Designing an antibody Fv against urease subunit gamma

The target is urease subunit gamma from Sinorhizobium fredii: MNLTPREKDKLLISMAAMVARRRLERGVKLNHPEAIALITDFVVEGARDGRSVAELMEAGAHVLTRDQVMEGIAEMIHDIQIEATFPDGTKLVTVHEPIR

The starting Fv, numbered sequentially along each chain: VH: EVQLVESGGGLVQPGGSLRLSCAASGFDTSDYVMNWVRQAPGKGLEWVGEILHFFLARTTHYAESVKGRFTISRDDSKNSLYLQMNSLKTEDTAVYYCARWPPDGFDFFGDPDYTEPWGQGTTVTVSS VL: DIVMTQTPLSLSVTPGQPASISCKSSQSVLKVEGKILLNWVLQKPGQSPQRLIYELSNRLSGVPDRFSGSGSGTDFTLKISRVEAEDVGVYYCMQSGRIKTFGQGTKLEIK

A model of the two together, with the target as the first chain:
């Protein structure tokens, strides 16, 4: 299978998000890369589903709560900027203060 | 060999713009947190900003002194880091370094060869 | 922003003697997954900076064991058990939370 670097990145994010989701289901707090992956995957999938940039910016900030992540993670993550492909093109989605 | 080389420094007037480049060799910049740090003549170090290593995510953070004027970007096809500097002030006069930090959540245990390269620096002079 | 304050700003030491550099932060340094994000950086004369200590007390590869970091909360210390001629330079503490801030630096010289 010959994947471009970008296609490999998307696969890695999807796999990391699946792992993160399984950990949340077991009550395990997420580390920094797991939290980023889960929020990123939510935005990327929402974009593919045709949700708007404005909707995803708001909804992305409700994917994880402070209690679902390890010590200090919420404070480390101030913004996440995600390049996502929408039905009408590629756009930048910024999720501010994603873990509250 | 892991190396970082800055370029693009020079003399610029206040209010002008300049773009610095940081070319990486021996590693992939997208796997690491990359930083810009500056040092004014005869002064200490000042952190300028960072770009994180996450796939599809382009998270950047900046020191308050440069926020809104400077932008960090990465070109994965050239394995290079950039610092776009706009609305330059005389206080921005410094040697500018790029530096590699570990990825977030990286465990250094068991890697005796891990290094944290800094470039040699490129000089920016902002004066009339 | 967290302000990092170093003392002393200049230190002159006889070879073989210990040295100690204090760093105080204006608020607690961020702790992530049990790790305090406090670092020590050295800039030798005519060279680019290099990090010596990360996560409070961990030495990077190649850093001699005569260097040690310690502290908690807002008070941190770098100790050099026996200063050698190669240790000359400017030492900075740096907190590496959401943003990074350096102390003013401590110049270490040999008497």
């Amino acid at each position: 299978m010959n994947l471009t670097p970008r296609e490999k990145d998307k696969l890695l994010i999807s796999m990391a998000a699946m792992v993160a989701r399984r950990r949340l289901e077991r009550g395990v707090k997420l580390n920094h890369p797991e939290a980023i992956a889960l929020i990123t995957d939510f935005v990327v999938e929402g974009a593919r589903d045709g949700r708007s940039v404005a909707e995803l910016m708001e909804a992305g900030a409700h994917v994880l709560t402070r209690d679902q992540v390890m010590e200090g993670i919420a404070e480390m993550i101030h913004d996440i900027q995600i390049e996502a492909t929408f039905p009408d093109g590629t756009k930048l989605v910024t999720v501010h203060e994603p873990i509250r | 060999e892991v190396q970082l080389v800055e370029s693009g420094g020079g003399l610029v007037q206040p209010g002008g713009s300049l773009r610095l480049s940081c070319a990486a060799s021996g590693f992939d910049t997208s796997d690491y947190v990359m930083n810009w740090v500056r040092q004014a003549p005869g002064k200490g170090l000042e952190w300028v900003g960072e770009i994180l290593h996450f796939f599809l995510a382009r998270t950047t953070h900046y020191a308050e002194s440069v926020k809104g004027r400077f932008t960090i970007s990465r070109d994965d096809s050239k394995n290079s880091l950039y610092l776009q500097m706009n609305s330059l002030k005389t206080e921005d006069t410094a040697v500018y370094y790029c530096a590699r930090w570990p990825p977030d959540g990286f465990d250094f245990f068991g890697d005796p060869d891990y290094t944290e390269p800094w470039g040699q620096g490129t000089t920016v002079t902002v004066s009339s | 922003d967290i302000v990092m304050t170093q003392t002393p700003l200049s230190l002159s030491v006889t070879p073989g003697q210990p040295a100690s550099i204090s760093c105080k932060s204006s608020q607690s340094v961020l702790k992530v997954e049990g790790k305090i994000l406090l670092n020590w950086v050295l800039q030798k004369p005519g060279q680019s900076p290099q990090r010596l200590i990360y996560e409070l007390s961990n030495r990077l590869s190649g850093v001699p064991d005569r260097f040690s970091g310690s502290g908690s909360g807002t008070d941190f210390t770098l100790k050099i058990s026996r200063v050698e001629a190669e240790d000359v330079g400017v030492y900075y503490c740096m907190q590496s939370g959401r943003i990074k801030t350096f102390g003013q630096g401590t110049k270490l010289e040999i008497k």

Every structure and binding outcome here is a prediction drawn from a modeled interface, not a measurement.

Candidate 1 combines heavy-chain F55N with light-chain K31E, G34R and R98L. The original residues contact target Leu12, Glu71, Glu71 and His78, respectively. Put simply, these substitutions are predicted to make the Fv stick less tightly. No reliable binding position emerges, so there are no new contacts to explain the result. The starting design remains the parent.

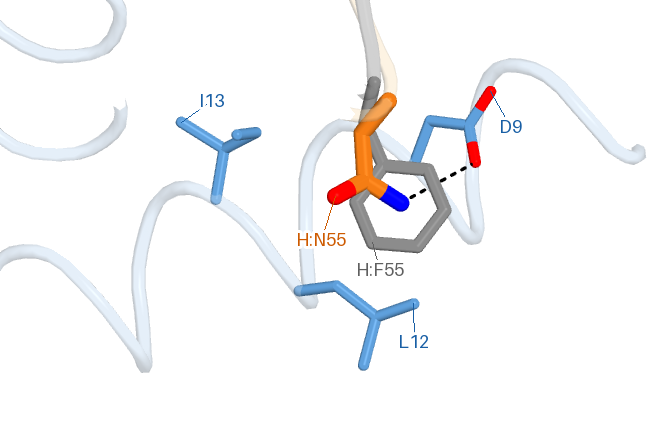
Heavy-chain F55N near target Asp9, Leu12 and Ile13, with the old side chain gray, the new one orange and target residues blue. Each close-up shows one of several predicted models, with close polar atoms joined by dashes; a bond that most other predictions lack is treated as absent in the text.

Candidate 2 combines heavy-chain F54S with light-chain V32Y, E33F and G34K. Heavy-chain Phe54 has no stable contact, while the three light-chain residues lie along target Met70, Glu71 and Gly72. There is reason to expect weaker binding. The model cannot settle on a placement; altering three consecutive loop residues may disturb their fit, but no single substitution can be blamed.

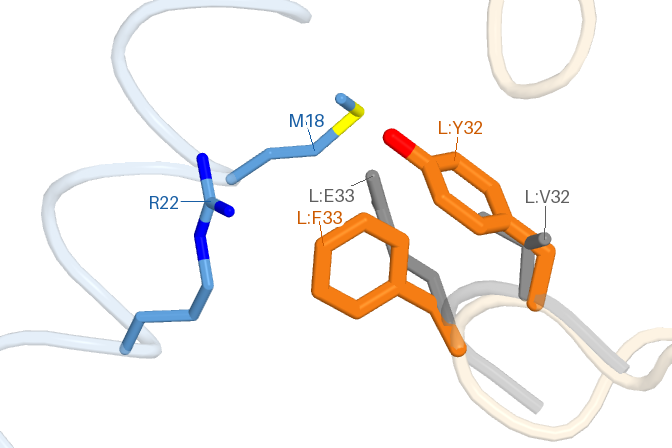
Light-chain E33F and V32Y near target Met18 and Arg22, with the parent overlaid on the new pose.

Candidate 3 carries heavy-chain F55L and P103K with light-chain R98Y. Heavy-chain Phe55 rests on target Leu12, heavy-chain Pro103 has no lasting contact, and light-chain Arg98 lies against target His78 and hydrogen-bonds to it. The short version: much better predicted binding, and this becomes the parent. Light-chain Tyr98 keeps both interactions, heavy-chain Leu55 grazes target Ile13, Pro33 and Ile36, and heavy-chain Lys103 finds no partner. Elsewhere, heavy-chain Thr60 and His61 gain hydrogen bonds to target Gln81 and Asp79, and heavy-chain Asp107 forms a salt bridge with target Arg23. These polar links plausibly explain the gain, which belongs to the substitutions as a group.

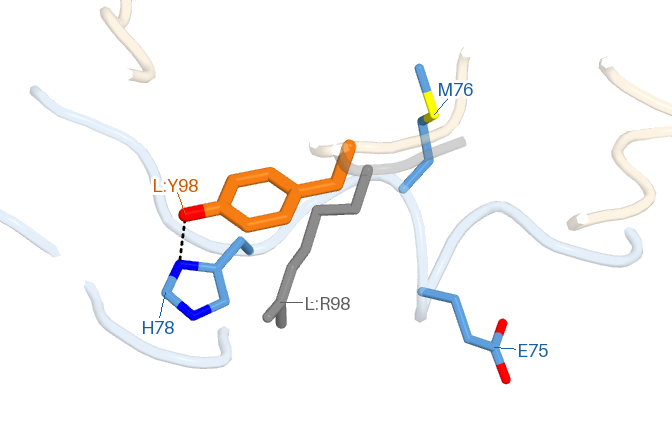
Light-chain R98Y beside target Glu75, Met76 and His78.

Candidate 4 carries heavy-chain L52W, F106I and F108W with light-chain N58K. Heavy-chain Phe106 covers target Asn31, Pro33 and Glu34, and heavy-chain Phe108 meets target Val19; the other two lack stable contacts. With these substitutions, the complex is predicted to form less readily. Heavy-chain Trp52 reaches target His32, Ile36 and Ile77, but heavy-chain Ile106 and Trp108 only brush the surface, and the links to target Asp79 and Arg23 are lost. The added bulk may displace neighboring loops.

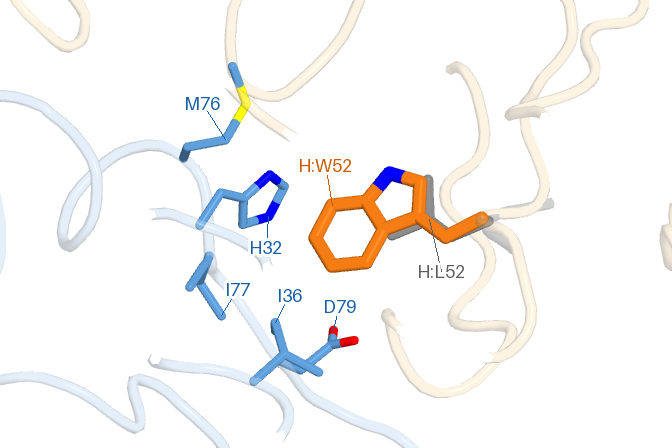
Heavy-chain L52W among target His32, Ile36, Met76, Ile77 and Asp79.

Candidate 5 makes light-chain E33R. The glutamate touches target Met70 and shares a backbone hydrogen bond with target Glu71. Here is how this variant fares: it is predicted to bind far worse. Arginine keeps both contacts, so they do not explain the drop. Farther away, the heavy chain gains some contacts but loses others at target Ile36 and Gln81, suggesting that the charge reversal alters how the Fv sits.

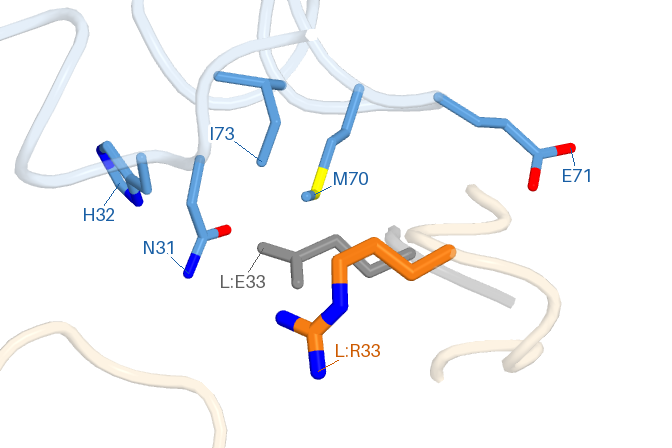
Light-chain E33R near target Asn31, Met70, Glu71 and Ile73.

Candidate 6 makes light-chain Y98S, replacing the tyrosine that presses against and hydrogen-bonds to target His78. Note that Y98S is expected to weaken the complex greatly. Serine keeps a hydrogen bond and touches target Met76, but no longer packs against the histidine, and heavy-chain hydrogen bonds to target Asp79 and Gln81 disappear. The aromatic ring probably helps position the Fv along this stretch.

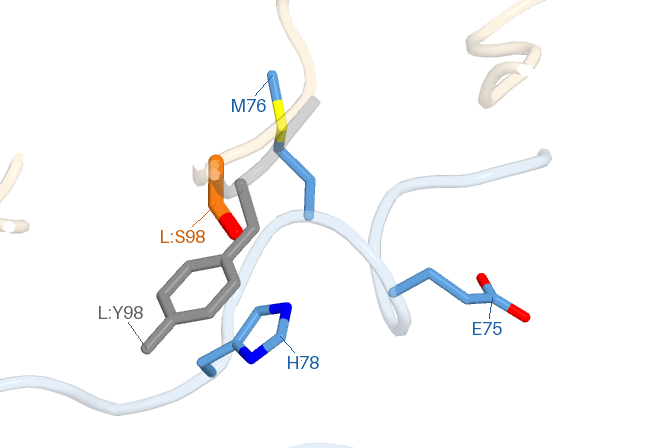
Light-chain Y98S beside target Glu75, Met76 and His78.

Candidate 7 makes heavy-chain L56M, where leucine nestles against target His32, Pro33 and Ile36. Put simply, the modeled Fv sticks less tightly. Methionine touches the same three residues, yet the hydrogen bond to target Asp79 and the salt bridge to target Arg23 are lost. Branched leucine may seat the loop better than flexible methionine does.

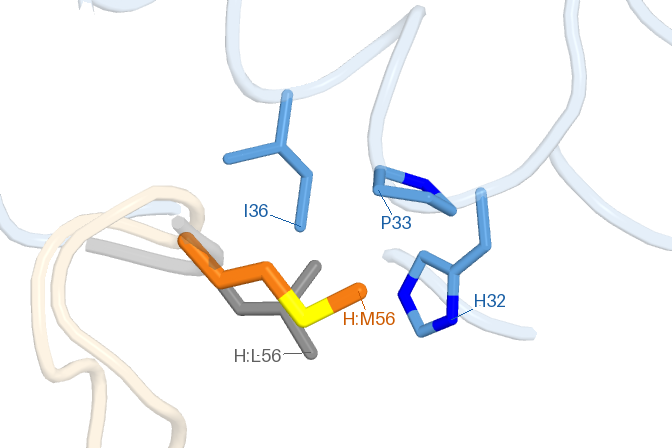
Heavy-chain L56M against target His32, Pro33 and Ile36.

Candidate 8 joins heavy-chain P102I and F106I to light-chain Y98S. The proline has no stable contact, the phenylalanine covers target Asn31, Pro33 and Glu34, and the tyrosine engages target His78. There is reason to expect much weaker binding. Heavy-chain Ile102 finds no partner, and heavy-chain Ile106 only skims the target. The hydrogen bonds to target Asp79 and Gln81 vanish as in candidate 6, so Y98S alone could account for the decline.

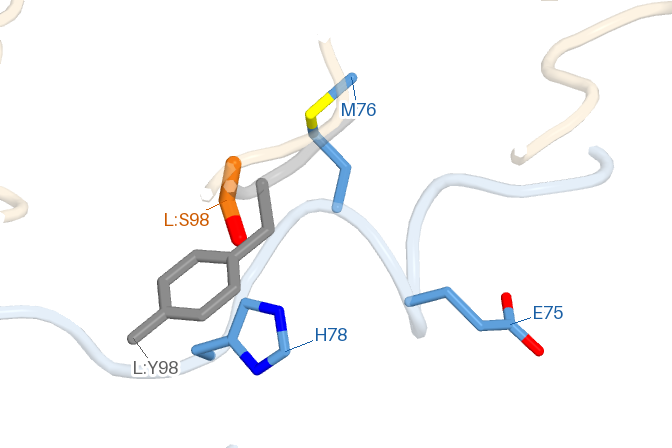
Light-chain Y98S with target Glu75, Met76 and His78.

Candidate 9 makes heavy-chain T115H, at a CDR-H3 position with no lasting target contact. The short version: likely no change in predicted binding, and the parent stays. Histidine also makes no stable contact, and nearby gains and losses in packing apparently balance.

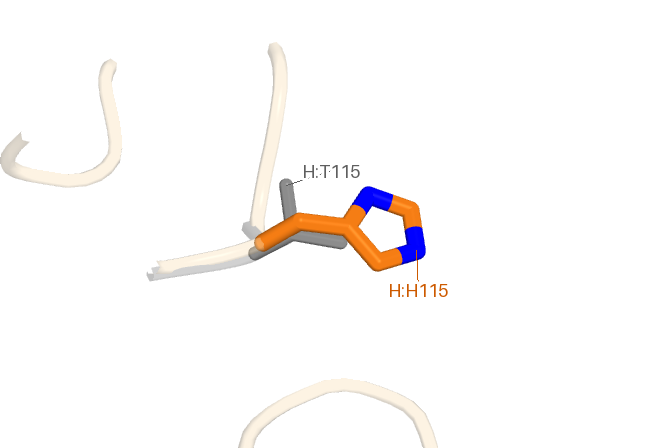
Heavy-chain T115H, with no target residue close enough to draw.

Candidate 10 combines heavy-chain F54H and T59Q with light-chain E33F and G97Y. Heavy-chain Phe54 lies on target Asp9, Leu12 and Ile13, and heavy-chain Thr59 on target Asp79 and Gln81. Light-chain Glu33 engages target Met70 and Glu71, while light-chain Gly97 grazes target Met76. With these substitutions, the complex is predicted to form far less readily. No dependable pose results, perhaps because several contact patches change at once.

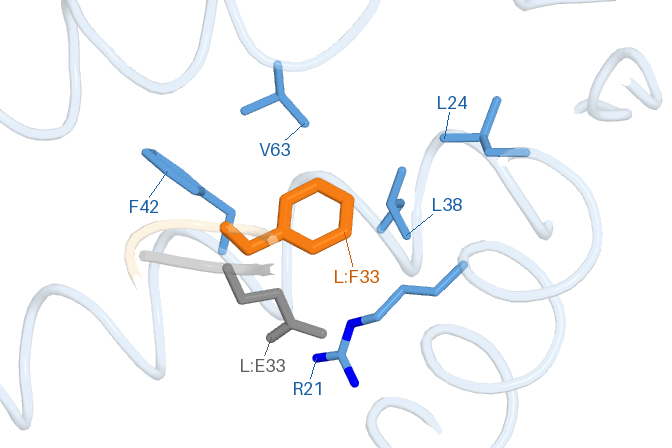
Light-chain E33F near target Arg21, Leu24, Leu38, Phe42 and Val63, with the parent overlaid on the new pose.

Candidate 11 makes heavy-chain R58T in CDR-H2. The arginine forms a salt bridge with target Asp9 but sits near the like charge of target Arg6. Here is how this variant fares: it is predicted to bind slightly better, and becomes the parent. The pose shifts, threonine pairs backbone to backbone with target Gln81, and heavy-chain Phe54 moves onto target Pro33, Ile36 and Ala37. The new contacts and reduced repulsion may just outweigh the lost salt bridge.

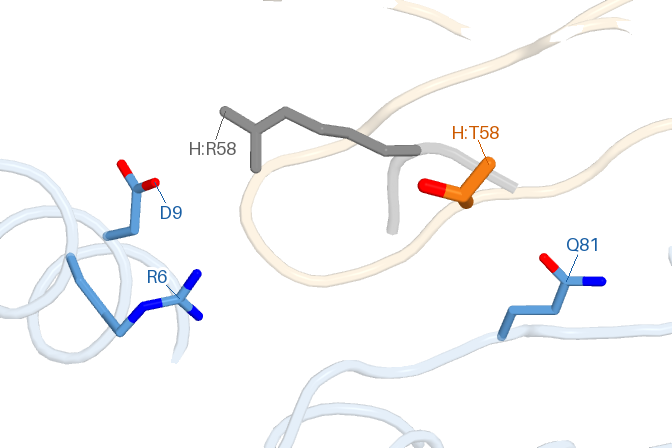
Heavy-chain R58T with target Arg6, Asp9 and Gln81.

Candidate 12 carries heavy-chain T58R, F106I and F108W. The threonine bonds to target Gln81, while the phenylalanines touch target Pro33 in the first case and target Val19 and Glu34 in the second. Note that this set is expected to leave binding about unchanged, so the parent stays. The pose shifts, and arginine again lies by target Asp9 and Arg6. Isoleucine keeps target Pro33, and tryptophan adds target Ala16, possibly offsetting the small cost of restoring arginine.

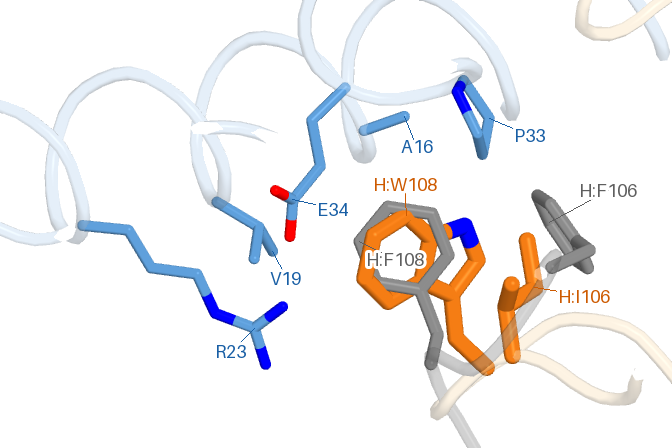
Heavy-chain F108W and F106I near target Ala16, Val19, Pro33 and Glu34, with the parent overlaid on the new pose.

Candidate 13 combines heavy-chain L55N and G105H with light-chain L30F and E33H. Heavy-chain Leu55 contacts target Asp9, Leu12 and Ile13, and heavy-chain Gly105 brushes target Pro33. Light-chain Leu30 rests on target Glu75 and Met76, and light-chain Glu33 meets target Met70, Glu71 and Ile73. Put simply, this Fv is predicted to stick far less tightly. Heavy-chain Asn55 and light-chain His33 add hydrogen bonds, but the asparagine leaves target Leu12, and neither light-chain Phe30 nor heavy-chain His105 holds a contact. Lost hydrophobic packing may outweigh the polar gains.

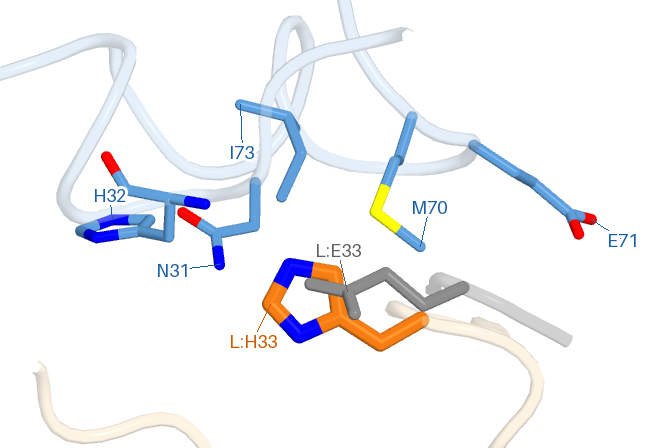
Light-chain E33H among target Asn31, His32, Met70, Glu71 and Ile73.

Candidate 14 makes heavy-chain F106I alone, where phenylalanine rests on target Pro33. There is reason to expect binding that is neither stronger nor weaker, and the parent stays. Isoleucine leans on target His32 instead, suggesting that either hydrophobic side chain serves here.

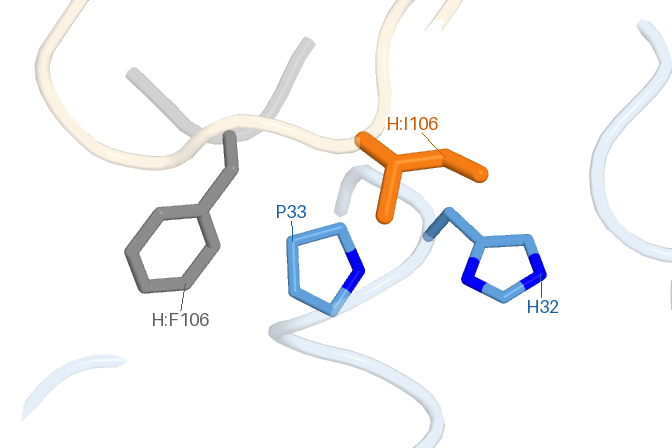
Heavy-chain F106I near target His32 and Pro33, with the parent overlaid on the new pose.

Candidate 15 carries heavy-chain S30R, T58R, F106I and F108W. The serine, in CDR-H1, has no stable contact; the threonine bonds to target Gln81, and the phenylalanines cover target Pro33, Val19 and Glu34. The short version: better predicted binding, and all four are kept. The pose shifts, heavy-chain Arg30 and Arg58 both form salt bridges with target Asp9, isoleucine touches target Pro33, and tryptophan spans target Ala16, Pro33 and Glu34. Only S30R separates this from candidate 12, so its salt bridge is the likely source of the gain.

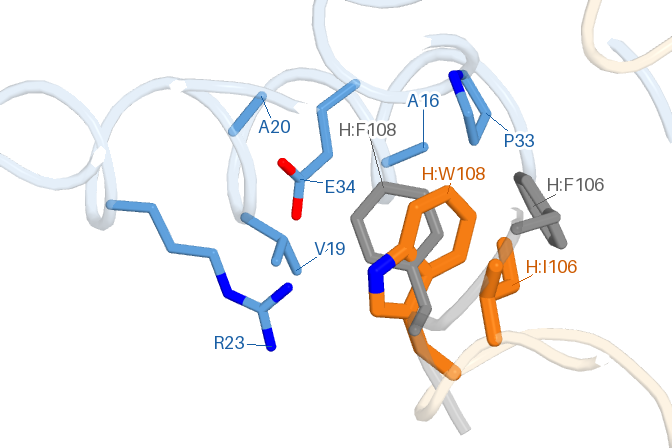
Heavy-chain F108W and F106I near target Ala16, Val19, Arg23, Pro33 and Glu34.

Candidate 15 is the best design overall and is predicted to bind far better than the start. It carries heavy-chain S30R, F55L, P103K, F106I and F108W with light-chain R98Y: VH: EVQLVESGGGLVQPGGSLRLSCAASGFDTRDYVMNWVRQAPGKGLEWVGEILHFLLARTTHYAESVKGRFTISRDDSKNSLYLQMNSLKTEDTAVYYCARWPKDGIDWFGDPDYTEPWGQGTTVTVSS VL: DIVMTQTPLSLSVTPGQPASISCKSSQSVLKVEGKILLNWVLQKPGQSPQRLIYELSNRLSGVPDRFSGSGSGTDFTLKISRVEAEDVGVYYCMQSGYIKTFGQGTKLEIK

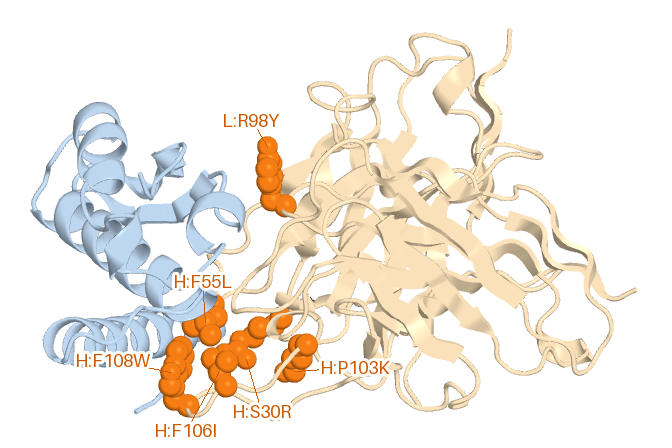
The final complex, with the target pale blue, the Fv pale orange and side chains that differ from the start as orange spheres.

The predictions favor arginines at heavy-chain 30 and 58 paired with target Asp9, and aspartate at heavy-chain 107 facing target Arg23. They favor hydrophobic side chains on the target's helices: heavy-chain Phe54 at target Leu12 and Ile13, and heavy-chain Leu56, Ile106 and Trp108 around target Pro33, although phenylalanine also serves at the last two positions. Light-chain 98 does best as tyrosine, which offers target His78 both a ring and a hydrogen bond. Polar heavy-chain Thr59, Thr60 and His61 bond to the target strand at Asp79 and Gln81, while light-chain residues 30 to 34 follow the target from Met70 to Met76.

The predictions disfavor serine at light-chain 98, arginine at light-chain 33 and methionine at heavy-chain 56. Every candidate that alters light-chain residues 30 to 34 fares worse, though usually alongside other substitutions, so the modeling favors leaving that loop intact.